# Mutating a minibinder against a DUF2141 domain protein

The surface this binder covers is mostly loops, with several strands and a little helix. It mixes aromatic and aliphatic side chains with charged residues, and its glycine- and proline-rich stretches offer backbone groups for hydrogen bonding. It belongs to a DUF2141 domain-containing protein from a Flavobacteriales bacterium.

Target sequence: MRCVLLIGLLVACASEIHAQSNAILEIVLSRPDAGGTVRIAICPDEASYDKEKGCIVRSASASGAVVRVPLTGIATGTYGIKIFHDVNDNGVLDTNWIGIPTEPYGFSNDAMGTFGPPGFKEAAVEFGVPNAVIRIRMKG

Starting minibinder, 66 residues: ESEKMFGPYSSELKEERKKLYEYLARIVKEGLNPELSRKIKEEIKKVAEIDPDYYKNNLSKYFPLQ

Backbone model:
Amino acid sequence: MRCVLLIGLLVACASEIHAQSNAILEIVLSRPDAGGTVRIAICPDEASYDKEKGCIVRSASASGAVVRVPLTGIATGTYGIKIFHDVNDNGVLDTNWIGIPTEPYGFSNDAMGTFGPPGFKEAAVEFGVPNAVIRIRMKG
Amino acid sequence: ESEKMFGPYSSELKEERKKLYEYLARIVKEGLNPELSRKIKEEIKKVAEIDPDYYKNNLSKYFPLQ
């Protein structure tokens, strides 16, 4: 796309430049004293969210009652966010033998699934509002 | 390289987890019987087909599918 000088060069170029999000993810831990790592998958569409493939991955130390994670460099769009508190740092969400989590977890919009993650539609949030705070309360 | 951080709690196994949970609840209320044993084994076979790694890592020691 090339800017057209007839009407507003700065406006067209500014639109392309400001496609990035400057959100902060605010994660309320259910186990603030347990240590470990908060692991975050930020999924740009339903297919990525359902298959957990091609998602943006972030992590942060699980310290304190609230963990704040800057979400810089993420393009404007609709995302589904999955989070778990990896208490033992093994890199995967621990479950019992039938597959129900035994570590804390959460999803954007505080959405809840039954026997599995909520659907992308229920979890969907928009990245593109300046200074947005996306808050997710962990369960478990 | 895998990105399945939520692998064990996947959308793919949601229906099977529901069925297994319901069968376990029936065992608590009614006791184990041959019908429930068969249904549970049938569901474990489906889990192994849908997600072989999940079966291997979480279920195979309890439910061998020789």
């Amino acid at each position: 796309m090339r800017c057209v000088l007839l009407i507003g060069l700065l406006v067209a170029c500014a639109s392309e430049i400001h496609a990035q999000s400057n959100a902060i993810l605010e994660i309320v831990l259910s186990r603030p004293d347990a240590g470990g790592t908060v692991r975050i998958a930020i999924c740009p569409d339903e297919a990525s969210y359902d298959k957990e493939k091609g998602c943006i991955v972030r992590s942060a130390s699980a310290s304190g009652a609230v963990v704040r994670v800057p979400l810089t460099g993420i393009a404007t769009g609709t995302y589904g966010i999955k989070i778990f508190h990896d208490v033992n740092d093994n890199g995967v969400l621990d479950t019992n033998w039938i597959g129900i989590p035994t570590e804390p977890y959460g999803f954007s919009n505080d959405a809840m699934g039954t026997f599995g993650p909520p659907g992308f539609k229920e979890a969907a949030v928009e990245f593109g509002v300046p200074n947005a705070v996306i808050r997710i309360r962990m369960k478990g | 390289e895998s990105e399945k951080m939520f692998g064990p709690y996947s959308s793919e196994l949601k229906e099977e987890r529901k069925k297994l949970y319901e069968y376990l609840a029936r065992i608590v209320k009614e006791g184990l019987n041959p019908e429930l044993s068969r249904k549970i084994k049938e569901e474990i076979k489906k889990v192994a087909e849908i997600d072989p790694d999940y079966y291997k890592n979480n279920l195979s020691k309890y439910f061998p599918l020789q």

All structures and outcomes here are computed, and none has been confirmed by experiment. Each mutant is made from, and compared with, the current lead, meaning the best design at that point.

## D51H

In the D51H mutant, the predicted interaction with the target is strengthened. The starting design cannot be placed reliably on the target, and the new histidine, in a binder loop, has no consistent partner, so contacts do not explain the gain. Removing a negative charge may contribute. This mutant becomes the current lead.

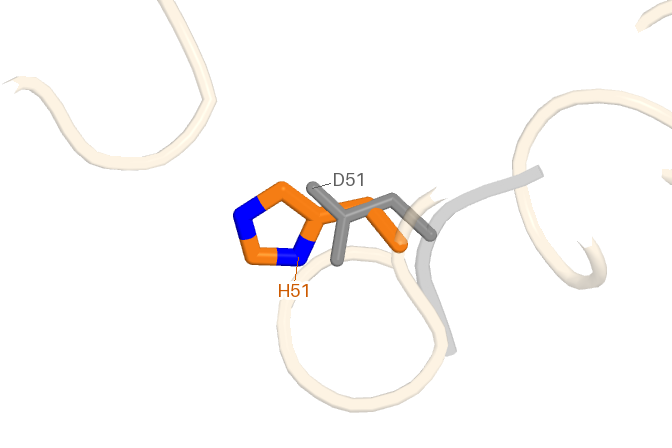
Close-up of D51H, with the old side chain gray and the new one orange; target residues, blue in close-ups, are too distant to appear here. Throughout, dashed lines are the polar contacts of just the one model drawn; the text goes by what most predictions agree on, which may be fewer bonds.

## E1P, F6L and F63I

Incorporating E1P, F6L and F63I is predicted to reduce affinity sharply. In the lead, F6 in helix 1 rests against target E52, K82, I83, F84 and L93, loop residue F63 meets target W97, and E1 has no stable partner. The mutant has no dependable binding arrangement. Losing either aromatic ring could spoil the packing, but the three effects cannot be separated. None is kept.

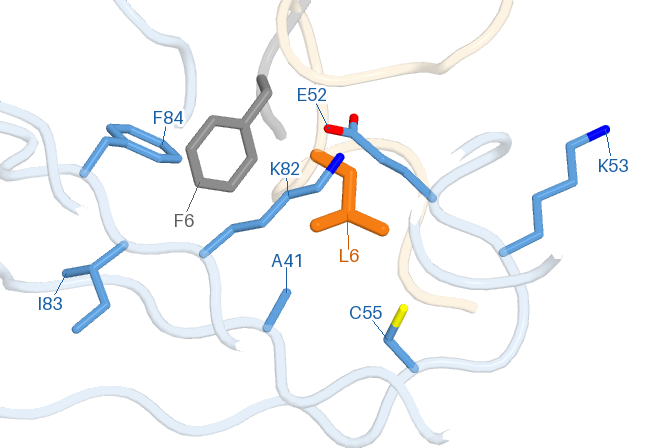
F6L among target residues including E52, K82, I83 and F84.

## K4N

Consider K4N: it hurts predicted binding. K4, in helix 1, hydrogen-bonds to the backbone of target K51, and with asparagine the binder's placement becomes uncertain. The shorter side chain may be unable to reach the target from here. The lead is unchanged.

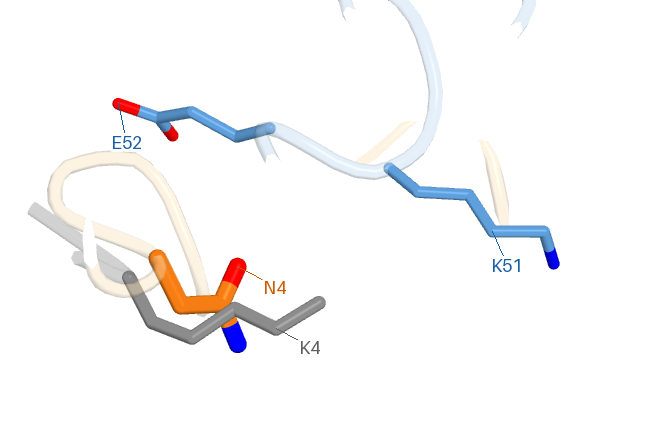
K4N beside target K51 and E52.

## E12V

E12V, placed in the current lead, shifts computed binding unfavorably. Loop residue E12 lies against target K51 and forms a salt bridge with it, while the mutant yields no reliable complex. Valine cannot pair with a positive charge, which plausibly matters in this lead's arrangement. The mutant is set aside.

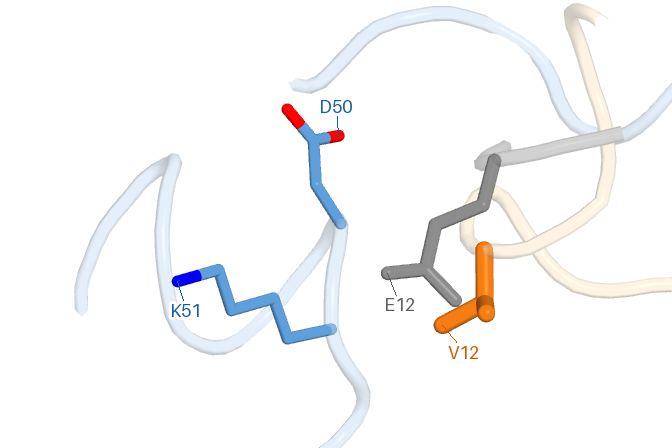
E12V beside target D50 and K51.

## F6S and S11Q

For this binder, F6S with S11Q greatly hinders modelled binding. Serine puts a small polar group where F6 packs against target I83, F84 and L93, and glutamine lengthens loop residue S11, which hydrogen-bonds to target D50. The mutant cannot be positioned with confidence. Either mutation could be responsible, and both are dropped.

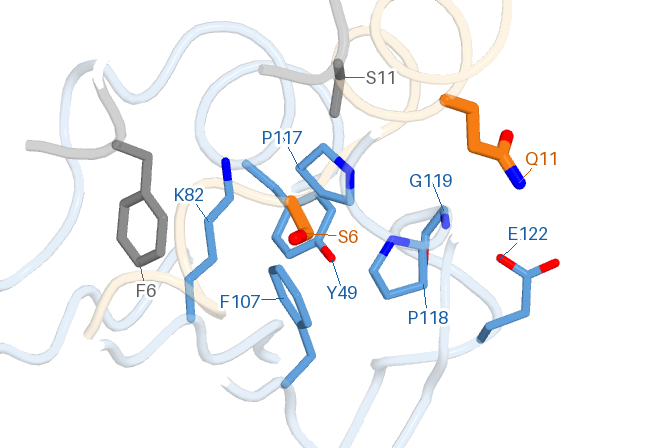
F6S and S11Q overlaid on the earlier design's pose, with target residues including Y49, K82, F107 and P117.

## Y9F

In the Y9F mutant, the predicted interaction is essentially preserved. Loop residue Y9 nestles among target L93, I100, P101, Y105, F107, G116 and P117 and hydrogen-bonds to the G116 backbone. Phenylalanine gives up that bond and the I100 contact but retains the rest, suggesting that the ring matters more than its hydroxyl. The lead keeps Y9.

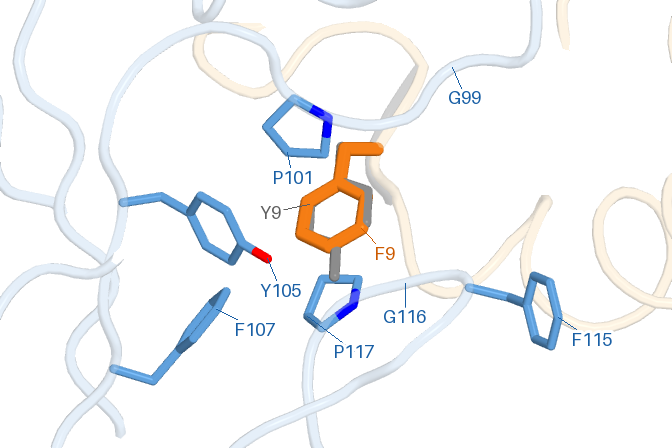
Y9F among target residues including P101, Y105, F107, G116 and P117.

## K14N

Introducing K14N is expected to reduce affinity greatly. From helix 2, K14 lies along target F115 and G116 and hydrogen-bonds to the backbone of target P117. No convincing complex emerges with asparagine, which can donate a hydrogen bond but probably lacks the reach and nonpolar length to follow this loop. K14 stays.

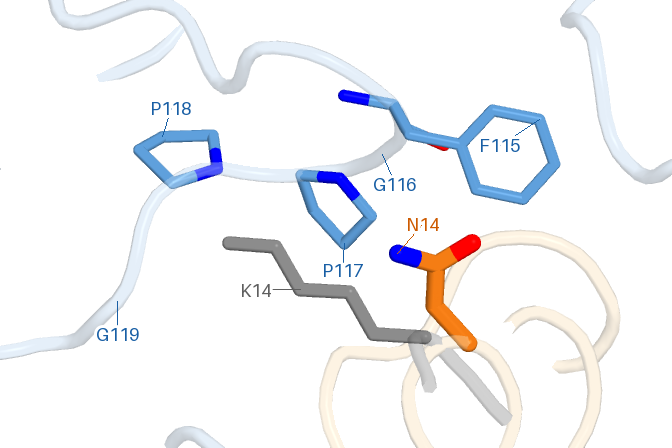
K14N beside the target stretch from F115 to G119.

## E1M

Next is E1M, which hurts computed binding. E1, at the binder's N terminus, makes no lasting contact with the target, yet methionine leaves the binder's position unresolved. The contacts offer no explanation, and the mutation is dropped.

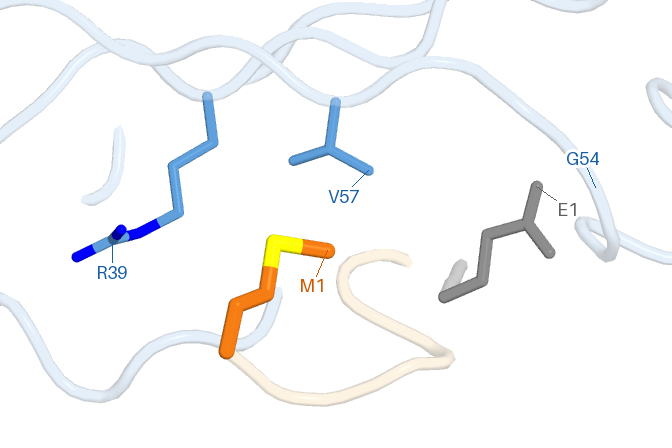
E1M overlaid on the earlier design's pose, with target R39, G54 and V57.

## P8H

Placing P8H in the current lead moves predicted binding in an unfavorable direction. Loop residue P8 sits against target T95 and G99, and the mutant has no trustworthy placement. A bulky polar ring may fit poorly there, although this does not show that proline itself is needed. The lead stands.

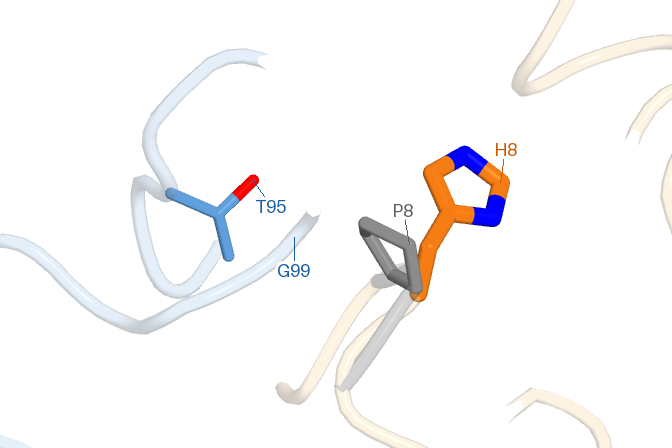
P8H beside target T95 and G99.

## F6I, G7I and R17H

Together, F6I, G7I and R17H severely hinder modelled binding. Isoleucine replaces the F6 ring beside target F84 and adds bulk at G7, a loop glycine that grazes target V92. Histidine shortens R17 in helix 2, which hydrogen-bonds to the backbones of target I98 and F115 and lies against target G99, I100 and F115. Any of these could account for the mutant's uncertain placement, and none is retained.

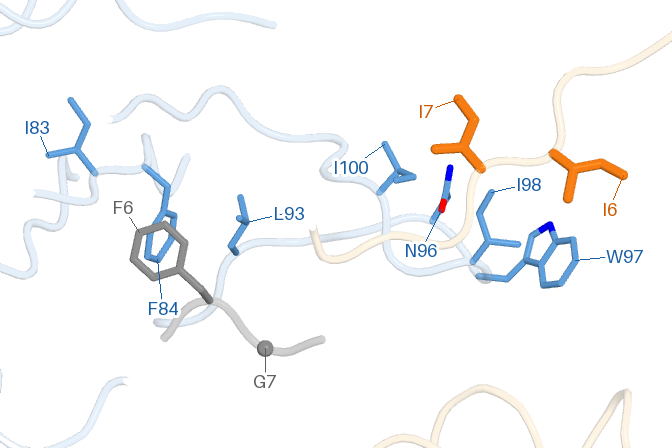
F6I and G7I overlaid on the earlier design's pose, with target residues including I83, F84 and L93.

## K4R, Y9W and E12V

In the mutant carrying K4R, Y9W and E12V, the predicted interaction is greatly strengthened. The binder shifts on the target, and W9 sets its larger ring against target L93, P101, Y105, G116 and P117. R4 only brushes target E52 and V92, and V12 has no regular partner, so the old hydrogen bond and salt bridge to target K51 are gone.

Elsewhere, binder S10 gains a hydrogen bond to target K82, R17 reaches target G116, and Y21 meets target I100. Binder M5 loses a backbone hydrogen bond to target E52, and P8 leaves target T95 and G99.

Tryptophan may fill the nonpolar patch better, but neither it nor R4 is tested alone. E12V is unfavorable by itself, so its cost appears to be outweighed or removed in this setting. All three mutations pass into the new lead.

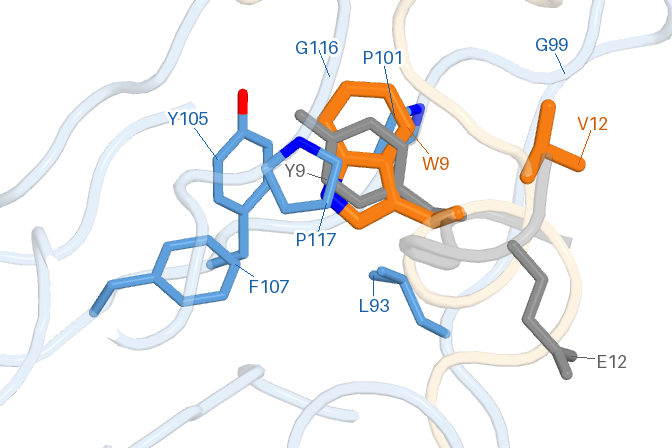
Y9W and E12V with target residues including L93, P101, Y105, G116 and P117.

## E49K

Incorporating E49K is predicted to lower affinity substantially. Neither residue at this helix 3 position contacts the target consistently. Binder W9 gains contact with target F107, but E43 loses its hydrogen bond to target W97, R17 parts from target G116, and Y54 from target F115. The charge reversal may act indirectly, by altering how the helices sit. E49 is retained.

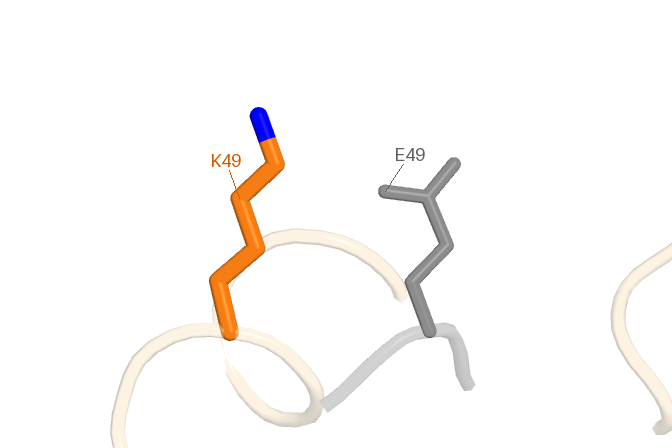
E49K with the old binder overlaid on the new pose and no target residue near enough to show.

## Y54L

Turning to Y54L, it badly hurts computed binding. Y54, in helix 4, presses against target I100 and F115 and hydrogen-bonds to the backbone of target G116. Leucine keeps I100 and picks up target Y105, but loses F115 and the hydrogen bond.

Binder S10 also loses its bond to target K82. New contacts appear, from K14 to target F115, D53 to target K139 and N58 to the target G116 backbone, but they apparently cannot replace a side chain that offers both a ring and a hydroxyl. Y54 stays.

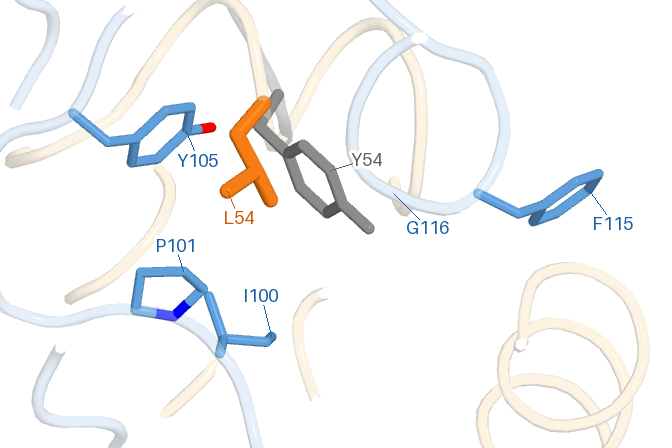
Y54L with target I100, P101, Y105, F115 and G116.

## W9Y, V12E and Y62K

W9Y, V12E and Y62K, placed in the current lead, shift predicted binding strongly for the worse. The first two restore starting residues while leaving R4 in place, and the third removes a helix 4 ring that touches target F115. The resulting complex is unreliable. The smaller ring at position 9 or the returning charge at 12 may suit the shifted binder poorly, but no single cause is isolated. The lead is unchanged.

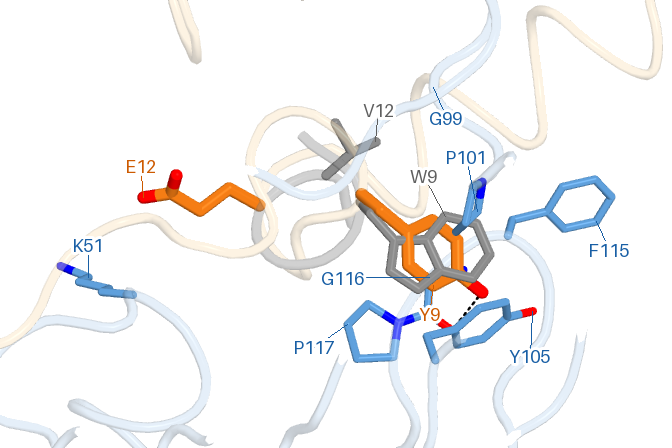
W9Y and V12E with target residues including K51, P101, Y105 and P117.

## S2G, F6L and I44E

For this binder, combining S2G, F6L and I44E greatly hinders expected binding. Glycine removes the helix 1 serine's hydrogen bond to the target E52 backbone, leucine replaces the F6 ring, and glutamate puts a charge in helix 3 where I44 lightly touches target I98. No clear binding arrangement remains. Lost contacts and a less stable fold are both plausible causes, and all three mutations are dropped.

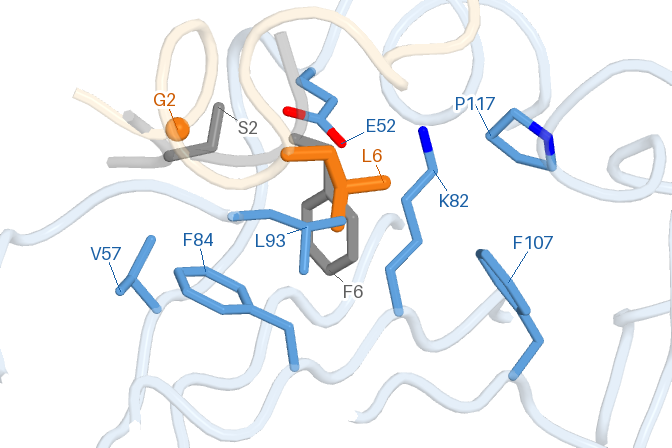
F6L and S2G with target residues including E52, K82, F84 and L93.

## F6D and S10A

In the mutant with F6D and S10A, the modelled interaction is much weaker. D6 holds none of phenylalanine's contacts. In the following loop, A10 cannot hydrogen-bond to target K82 as serine does, and merely skims it and target D50, K51 and E52.

The binder moves, with M5 leaving target R39 and F84 and W9 leaving target P101, although W9 now meets target K82, K14 target F115, and L36 target W97. Aspartate probably suits the largely nonpolar F6 site poorly, but S10A may share the blame. Neither is kept.

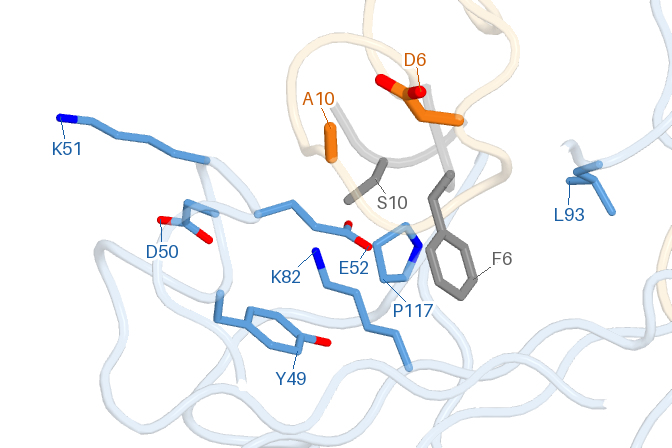
F6D and S10A with target residues including D50, K51, E52 and K82.

## L59V

Introducing L59V is expected to cut affinity sharply. L59, in helix 4, makes only glancing contact with target I100, too little to explain why the mutant cannot be reliably placed. Valine is shorter and less comfortable in a helix, so it may disturb the binder's own packing. L59 remains.

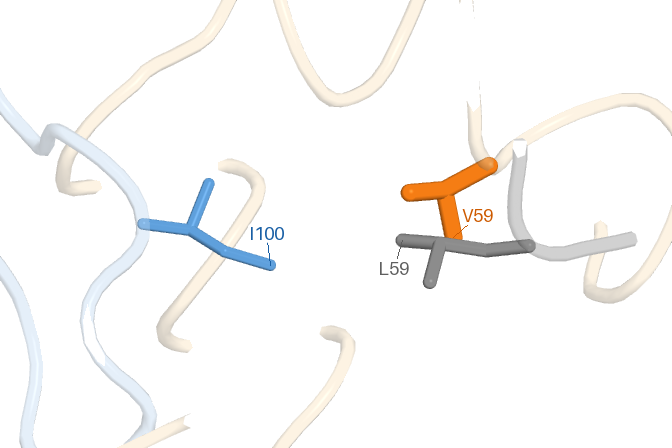
L59V overlaid on the earlier design's pose, beside target I100.

## P8M

Now consider P8M: it helps predicted binding. In this lead, neither proline nor methionine at this loop position has a persistent target partner. Elsewhere, binder R17 trades its hydrogen bond to the target F115 backbone for one to the target G99 backbone, H51 gains one to the target E103 backbone, and F6 loses contact with target L93. Releasing proline's backbone constraint may let the binder settle differently. P8M joins the lead.

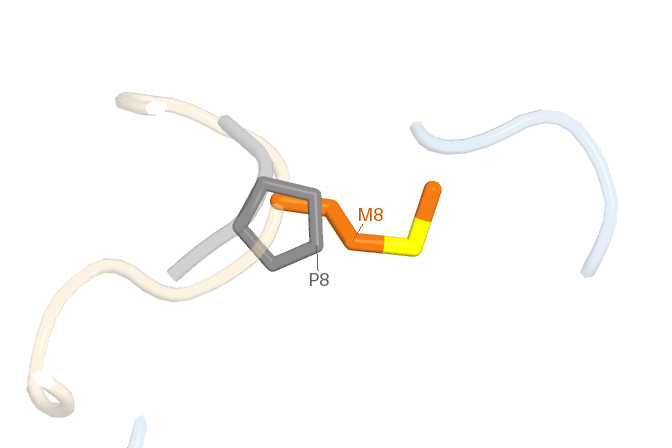
P8M, with no target residue near enough to show.

## A25G and Y62K

A25G and Y62K, added to the current lead, shift computed binding favorably. Position 25, in helix 2, has no regular target contact before or after, and K62 gives up tyrosine's packing against target F115. Binder V12 now touches target D50, and R17 regains its bond to the target F115 backbone. K14 comes to rest against target T114 but loses its bonds to the target T114 and P117 backbones, while S10 loses its bond to target K82.

These exchanges do not clearly explain the gain, and neither mutation can be credited alone. Y62K also appears in a much poorer mutant, so the accompanying residues seem to matter. Both mutations are carried forward.

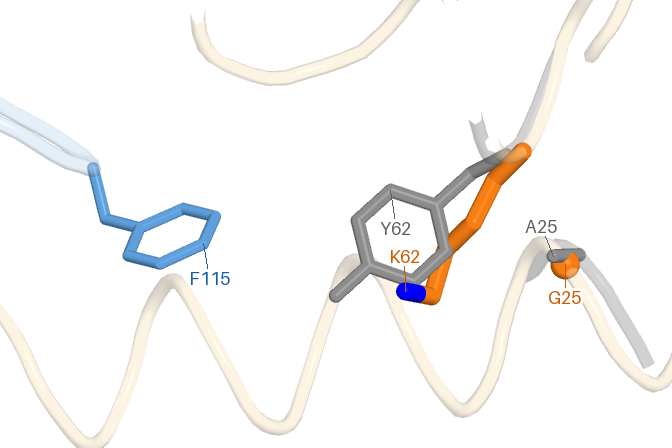
Y62K and A25G, shown with target F115.

## The design with K4R, P8M, Y9W, E12V, A25G, D51H and Y62K

This last lead is the best design overall, with a confidently modelled interface and far better predicted binding than the start.

Final sequence: ESERMFGMWSSVLKEERKKLYEYLGRIVKEGLNPELSRKIKEEIKKVAEIHPDYYKNNLSKKFPLQ

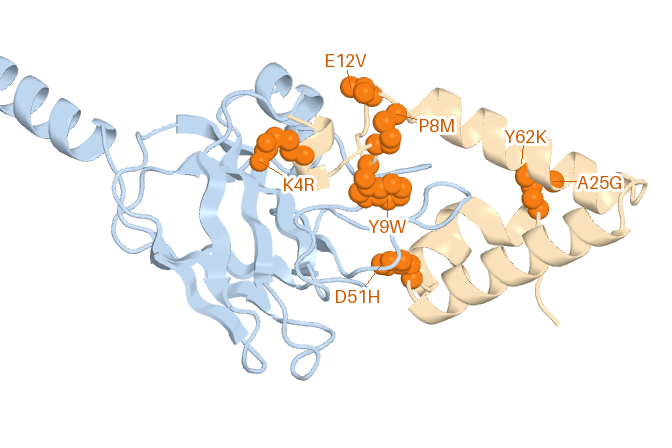
The whole final complex, with the target pale blue, the binder pale orange and side chains that differ from the start as orange spheres.

## What this target wants from a binder

The predictions favor aromatic anchors at binder positions 6, 9 and 54. F6 covers target E52, K82, I83 and F84, beside M5 on target R39, V57 and F84. Every mutant replacing F6 fares far worse, though each carries other mutations too. Position 9 suits a broad ring against target L93, P101, Y105 and P117, with tryptophan in the best design and no evident need for a hydroxyl. At 54, tyrosine combines packing on target I100 and F115 with a hydrogen bond to the target G116 backbone.

Around target F115, the favored side chains are long, aromatic or able to bond to backbone: binder K14, R17, K18, Y21 and N58. The target loop from N96 to I100 takes nonpolar contacts from binder L24, I40 and V47, plus hydrogen bonds from E43. Polar residues complete the interface, with S10 bonding to the target D50 backbone, H51 to the target P101 and E103 backbones, and D53 pairing with target K139.

The predictions disfavor removing the anchor rings, shortening positions 4 or 14 to asparagine, and putting histidine at 8. They also disfavor E1M, E49K and L59V, so a residue with little or no target contact is not necessarily free to change.